Q: What chemical problem does this site pose for a binder?

A: The target is a DUF924 domain-containing protein from Alphaproteobacteria. The site is mostly helical, with alanine, leucine and valine lying among acidic and basic side chains. A binder has to cover the nonpolar surface while accommodating the charges around it.

Q: Here is the target sequence: MRDSKQDILNFWFVESSPDQWFTYDPTYDDEIAERFTLTYTMACEGLGDAWSQSADGALALCLLFDQIPRHIFHGTPRMFATDTEALAVAKYAIKRGFDQGLPHEQRFFLYLPFEHSEKPADQKRSLELFEGIADHNPRAAHVARQRYDTFARFGRFPERNAILRRPSTKEELAYLKTITSPSKL

And here is the starting design, a 66-residue minibinder: SEKRKERRKELIEKIEKLMKEARKLREMLEELNKSGEFDEEKVDKIMDKRFKVYEKLEKLEEELSQ

Computed backbone of the complex, before any changes:
């Protein structure tokens, strides 16, 4: 692949600040698109599969499949298109203990694919994983619990309905009126 | 040369077969997710097979670049 896994990690953890990760600023999103669209496309064809064999590589793939498209394709269905790939990498990495070799800030991004899943077993696992790092990141554990509760109530994330052109139920519409800020998608 | 041209054709055909296998393995992963069978053991097996296909592709691409 043209970019190294270290190029992705350096961009995300060194060149970026935490307040940029979830703001979806157009200038930041354009920079991500300029730097990583080709790498993302190549990874979608399997050209990054070797990266799954190490902690740093698995983390870079999770960022590439889970976070990068959320910036490049923000507000469109394509932002979710590779969530299954990110989740597969995360499951593979955790089974091998690769998460235990990462700092807790980096573990957060390896675990995010579970929080993004609309499957019951994955949401249960998300809660467990984020509770395991709560001493270092209590905000992340709190948000994972909120996402679990939303999923448990509706069986999906109503915040995605408009983007995915999914009709909302009456109960989901009432819920959507009560939230003041878009939460994580 | 004719020998070199023939070898190159054989390597390209092998690469194309492996790329098809890689796509099939990606499709299997999506089908596991849809079916609710996306458990850790099944995911691990598919991801191992994908890595092994990648290893074979790397070797063939190296031979092709001679």
């Amino acid at each position: 692949m043209r970019d190294s896994k270290q190029d992705i990690l350096n961009f995300w953890f060194v060149e970026s600040s935490p307040d940029q990760w979830f703001t979806y600023d157009p200038t930041y999103d354009d920079e991500i698109a300029e730097r990583f669209t080709l790498t993302y496309t190549m990874a979608c064809e399997g050209l990054g599969d070797a990266w799954s064999q190490s902690a740093d590589g698995a983390l870079a793939l999770c960022l590439l499949f889970d976070q990068i498209p959320r910036h490049i394709f923000h507000g469109t269905p394509r932002m979710f298109a590779t969530d299954t790939e990110a989740l597969a990498v995360a499951k593979y990495a955790i089974k091998r203990g690769f998460d235990q070799g990462l700092p807790h800030e980096q573990r957060f991004f390896l675990y995010l694919p579970f929080e993004h899943s609309e499957k019951p077993a994955d949401q249960k696992r998300s809660l467990e994983l984020f509770e395991g790092i709560a001493d270092h990141n209590p905000r992340a554990a709190h948000v994972a619990r909120q996402r679990y509760d939303t999923f448990a109530r509706f069986g999906r994330f109503p915040e995605r309905n408009a983007i995915l052109r999914r009709p909302s139920t009456k109960e989901e519409l009432a819920y959507l009126k009560t939230i003041t800020s878009p939460s994580k998608l | 040369s004719e020998k070199r041209k023939e070898r190159r054709k054989e390597l390209i055909e092998k690469i194309e077969k492996l790329m098809k296998e890689a796509r099939k393995l990606r499709e299997m992963l999506e089908e596991l997710n849809k079916s609710g069978e996306f458990d850790e053991e099944k995911v691990d097996k598919i991801m191992d097979k994908r890595f092994k296909v990648y290893e074979k592709l790397e070797k063939l691409e190296e031979e092709l670049s001679q």

Where do the answers come from?

A: The structures, and every verdict on whether binding rises, falls or holds, are computed rather than measured.

Q: The first trial is R26->Q, in the binder's first helix. What happens?

A: Predicted binding is greatly reduced. R26 hydrogen-bonds to the backbone of target C44, whereas the glutamine variant cannot be placed reliably on the target. Glutamine is shorter and uncharged, so reach or charge may matter here.

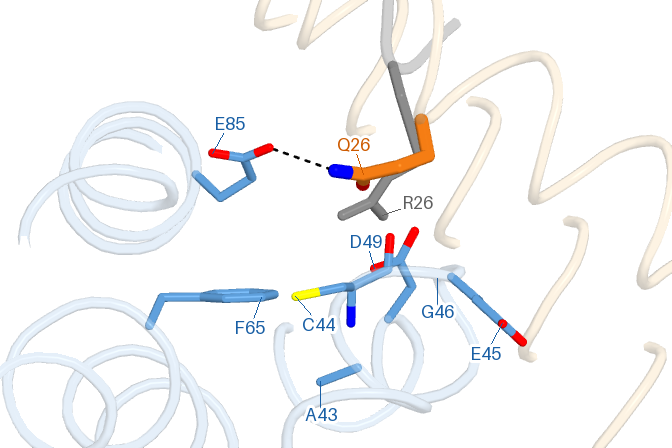
R26->Q near target C44, E45 and D49, with the old side chain gray, the new one orange and target residues blue. Here and below, any dashes link polar atoms that lie close in one sampled model; only those that persist from model to model count as bonds in the text.

Q: What about L29->E, along the same helix?

A: Predicted affinity is far lower. L29 rests against target A88, and with glutamate no dependable binding arrangement emerges. A carboxylate is probably a poor substitute for leucine against a methyl group.

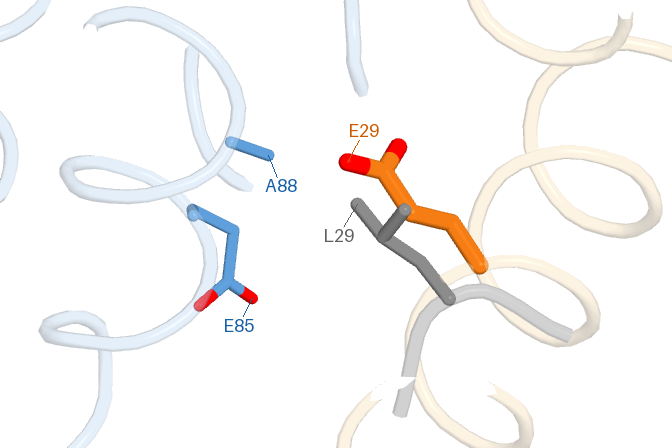
L29->E beside target E85 and A88.

Q: And E41->Q, in the second helix?

A: This is expected to be a much weaker binder. E41 forms a salt bridge with target K95, while the variant's placement is uncertain. Glutamine keeps the size but drops the charge, which suggests that the charge counts.

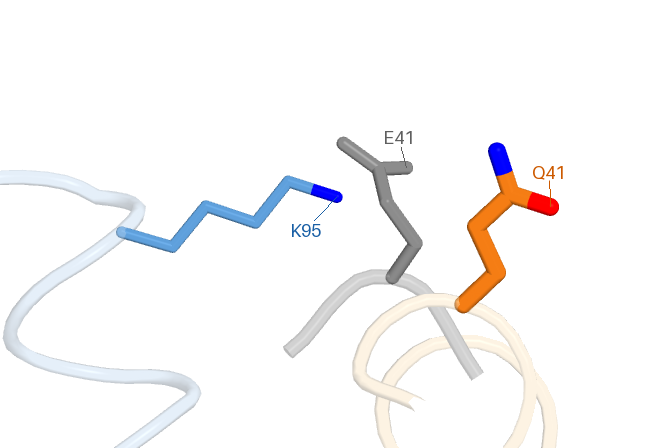
E41->Q beside target K95.

Q: How does R26->K fare?

A: It is a poorer predicted binder. Lysine keeps the hydrogen bond to the backbone of target C44, while binder Y54 shifts from target A50 to G46. With glutamine also losing, arginine's reach and broad, charged guanidinium group seem to suit this spot best.

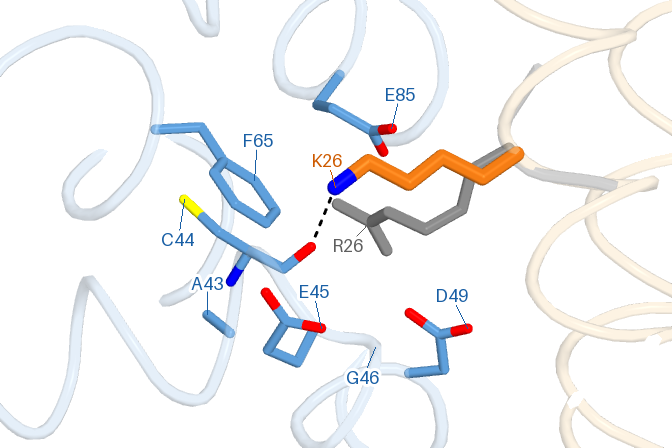
R26->K near target C44, E45 and D49.

Q: What does N33->K do?

A: It is expected to reduce affinity sharply. N33 touches and hydrogen-bonds to target T84, and its backbone bonds to target K119. The lysine variant has no trustworthy modelled position. A positive charge near K119 may be unwelcome.

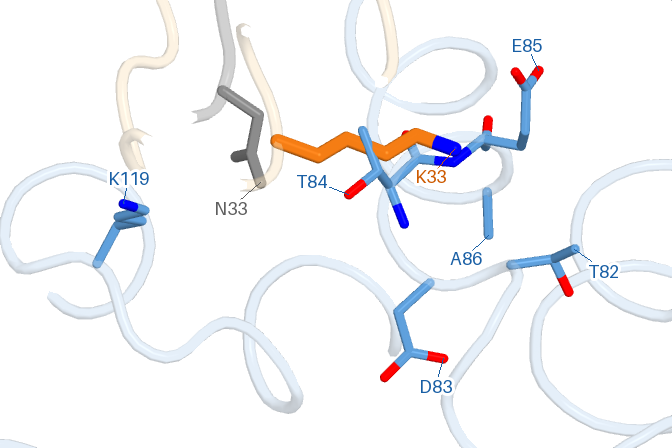
N33->K laid onto the earlier design's pose, near target T84 and K119.

Q: What comes of A22->M, in the first helix?

A: Predicted binding is greatly improved. Alanine has no steady target contact, but methionine reaches target G46, and binder Y54 gains contact with target D49. Glycine has no side chain, so a long, flexible, nonpolar residue can plausibly fill the space over it. The mutation is carried forward in the best design so far.

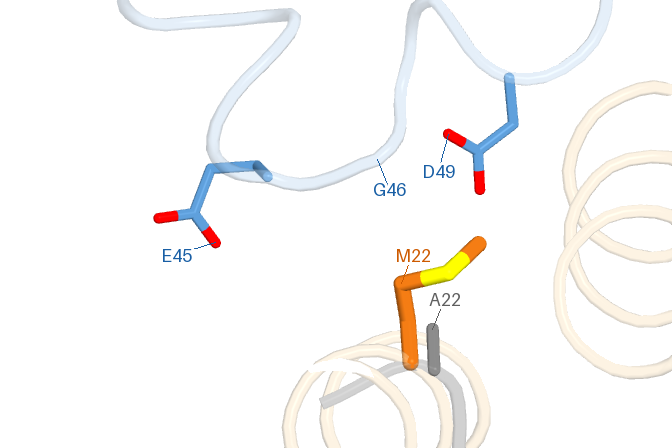
A22->M near target E45, G46 and D49.

Q: And L57->M, in the second helix?

A: Predicted binding is essentially unchanged. Neither side chain steadily touches the target, which probably explains why. Leucine stays.

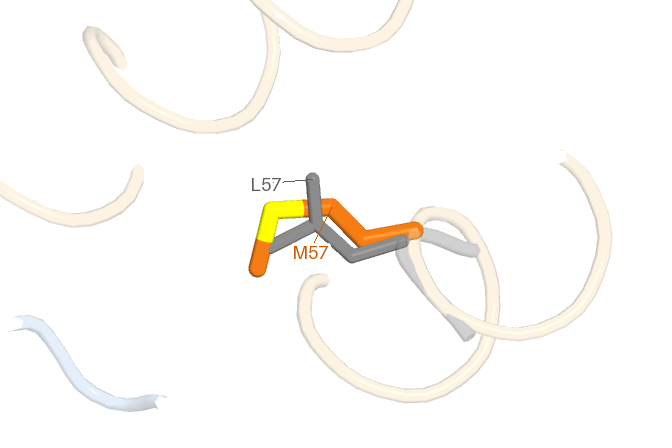
L57->M, with no target residue close enough to be drawn.

Q: What happens with Y54->S, on that same helix?

A: Predicted affinity is higher. Tyrosine lies against target L47, D49 and A50. Serine still touches D49 and A50, and adds hydrogen bonds to the backbone of L47 and A50. A short hydroxyl side chain seems able to meet backbone groups that the bulky ring only covers.

Elsewhere, binder F38 gains contact with target K119. Binder R23 loses a salt bridge to target E45, and binder R26 loses its packing with C44 and a bond to the E45 backbone. S54 joins M22 in the best design so far.

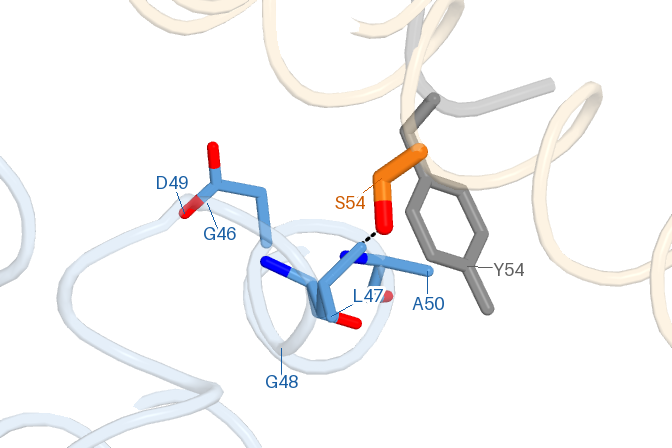
Y54->S beside target L47, D49 and A50.

Q: What about N33->S?

A: Predicted affinity stays about level. Serine gives up the packing against target T84 but keeps the hydrogen bonds to T84 and K119, so that packing appears dispensable. Asparagine is retained.

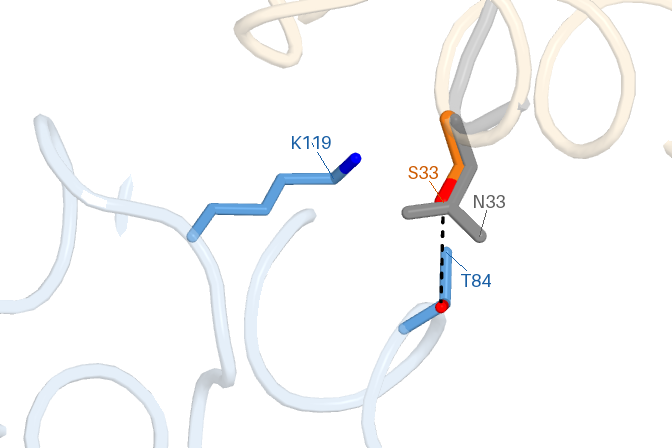
N33->S near target T84 and K119.

Q: How does E41->D compare?

A: Predicted binding is about the same. The shorter aspartate still forms the salt bridge with target K95. Set beside the glutamine result, this implies that charge matters more than length. Glutamate stays.

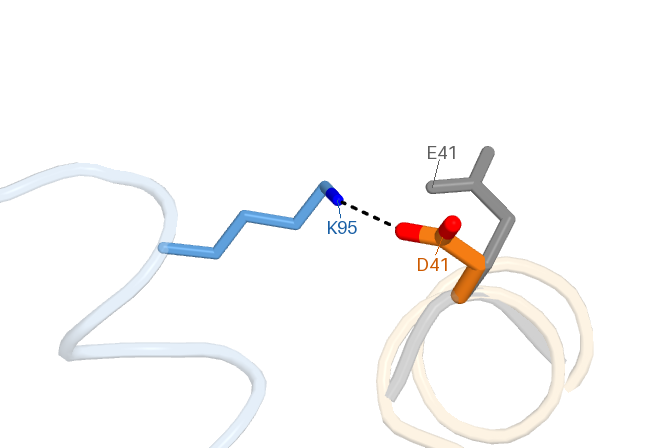
E41->D beside target K95.

Q: And its neighbour, E40->D?

A: Expected affinity hardly moves. Glutamate only grazes target K91 and K95, whereas aspartate lies against K91 and forms a salt bridge with it. Binder D44 gains a bridge to target K95, but binder D48 loses one to target R96. These changes may offset each other, and the mutation is not kept.

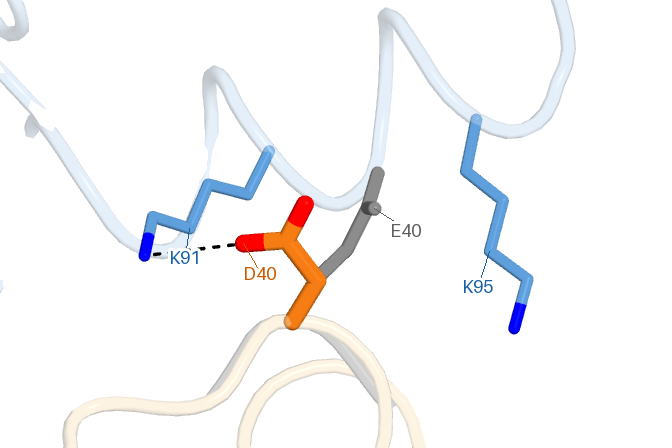
E40->D near target K91 and K95.

Q: What does M47->Y do, midway along the second helix?

A: It makes a much poorer predicted binder. Methionine sits against target A88 and Y92, and the tyrosine variant has no reliable fit. A rigid ring with a polar tip may not suit a space that a flexible chain can occupy.

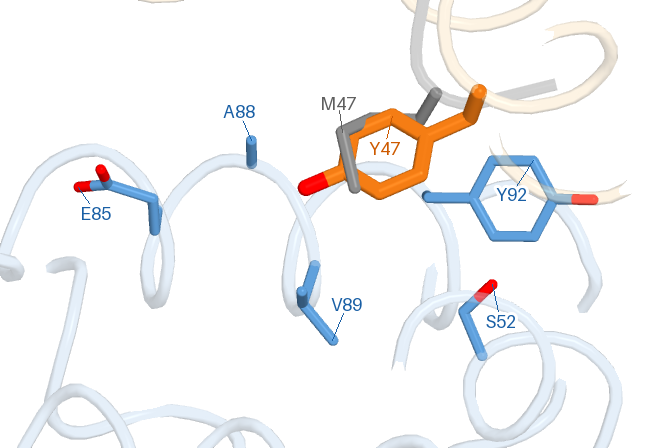
M47->Y among target A88, V89 and Y92.

Q: What happens with F38->D, in the loop between the helices?

A: Predicted binding is reduced. F38 nestles among target T84, L87, A88, K91 and K119, and its backbone hydrogen-bonds to K91. Aspartate holds no steady contact. Binder M19, L29 and D44 gain contacts with target E45, T84 and K95 respectively, while binder D48 loses its bridge to R96. The gains apparently cannot replace the ring's nonpolar coverage.

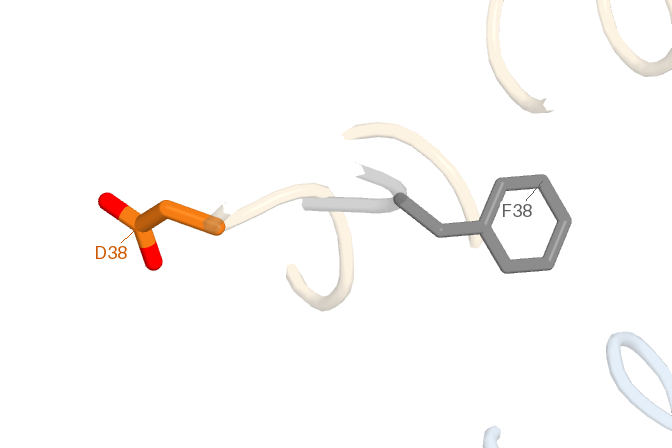
F38->D with the old binder laid onto the new pose and no target residue close enough to be drawn.

Q: And F38->Q?

A: Predicted affinity is much lower. Glutamine also fails to keep any of phenylalanine's contacts, although binder D44 bridges to target K95 and binder M47 reaches target V89. Removing the ring without adding a charge is thus costly too, pointing to lost hydrophobic packing.

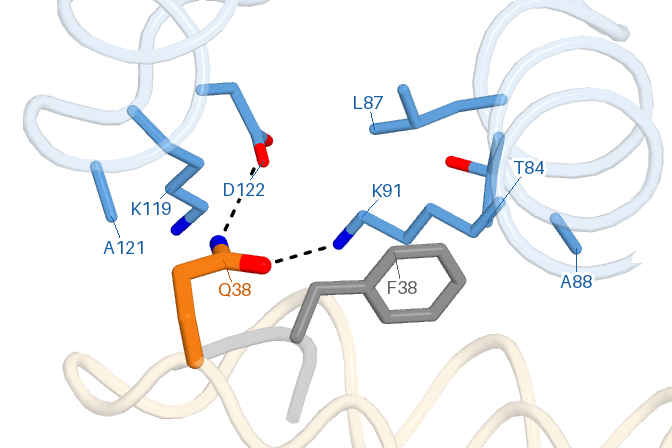
F38->Q near target T84, L87, A88 and K91.

Q: What about E37->I, next door in the loop?

A: Predicted binding is effectively unchanged. Glutamate has no steady target contact, and isoleucine merely brushes target K91. It probably buries too little surface to help, and glutamate remains.

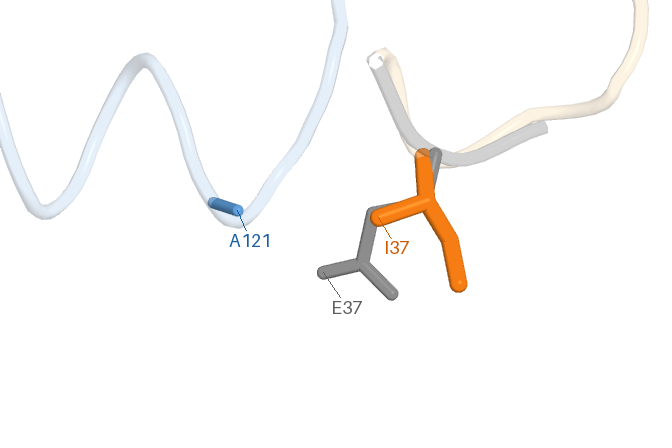
E37->I near target A121.

Q: How does F38->S turn out?

A: It is expected to be a far weaker binder. Serine loses the ring's contacts and only skims target A121, with the same gains at binder D44 and M47 as in the glutamine variant. All three polar replacements lose, consistent with a need for nonpolar bulk. The contacts do not clearly explain why aspartate costs less.

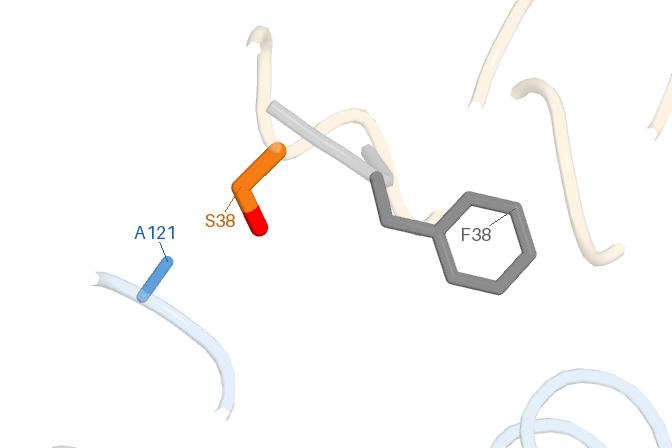
F38->S near target A121, with the old binder laid onto the new pose.

Q: What comes of N33->Y?

A: Predicted affinity is about the same. Tyrosine loses the hydrogen bond to target T84 but keeps the backbone bond to K119. It lies against target T84, L87 and K119, and bonds to S117 and the backbone of E118. Binder M19 gains contact with target E45, while binder F38 loses K119, so the new ring may partly be taking over existing coverage. Since tyrosine fits, bulk alone is unlikely to explain the lysine result. Asparagine stays.

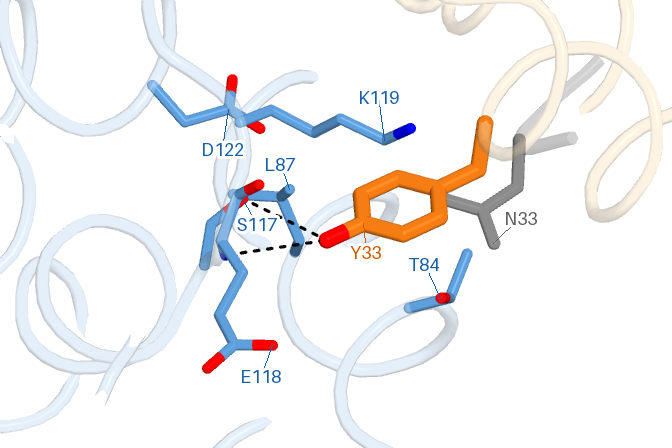
N33->Y near target T84, L87, S117, E118 and K119.

Q: And L29->M?

A: Predicted binding is sharply reduced. Methionine touches target A88 as leucine does, but binder N33 loses its hydrogen bond to T84 and binder F38 loses contact with K119. That bond is also absent in the tolerated N33->Y variant, so the contacts only partly explain the drop. With glutamate losing too, leucine's branched, nonpolar shape may be what matters.

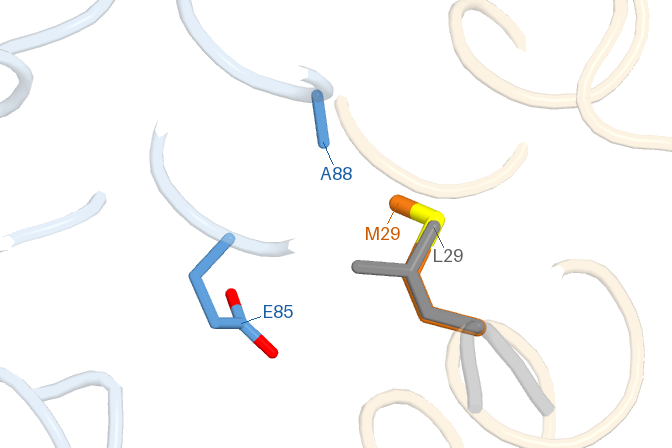
L29->M beside target E85 and A88.

Q: Which design is best overall?

A: It is A22->M + Y54->S, expected to be a much stronger binder than the start, with a confidently modelled interface. Its sequence is: SEKRKERRKELIEKIEKLMKEMRKLREMLEELNKSGEFDEEKVDKIMDKRFKVSEKLEKLEEELSQ

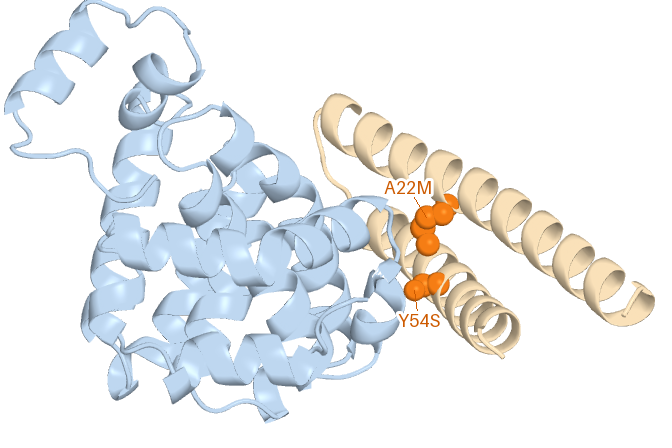
The whole final complex, with the target pale blue, the binder pale orange and side chains that differ from the start as orange spheres.

Q: What does this target want from a binder?

A: The predictions favor nonpolar side chains of particular shapes around target A88: binder L29, F38 and M47, with V43 alongside though untested. Near the target's C44 to A50 stretch, they favor methionine at binder position 22, arginine at 26 and serine at 54, covering G46 and bonding to the backbone.

Charges are best matched, with either acid at binder position 41 facing target K95. Binder D44 and D48 pair with target R96, and binder R50 with target D49 and E85, though no trial changes them. Binder position 33 accepts asparagine, serine or tyrosine, and the swaps at 37, 40 and 57 make little predicted difference.

The predictions argue against polar replacements for F38, tyrosine at 47, glutamate or methionine at 29, lysine at 33, glutamine at 41, and glutamine or lysine at 26.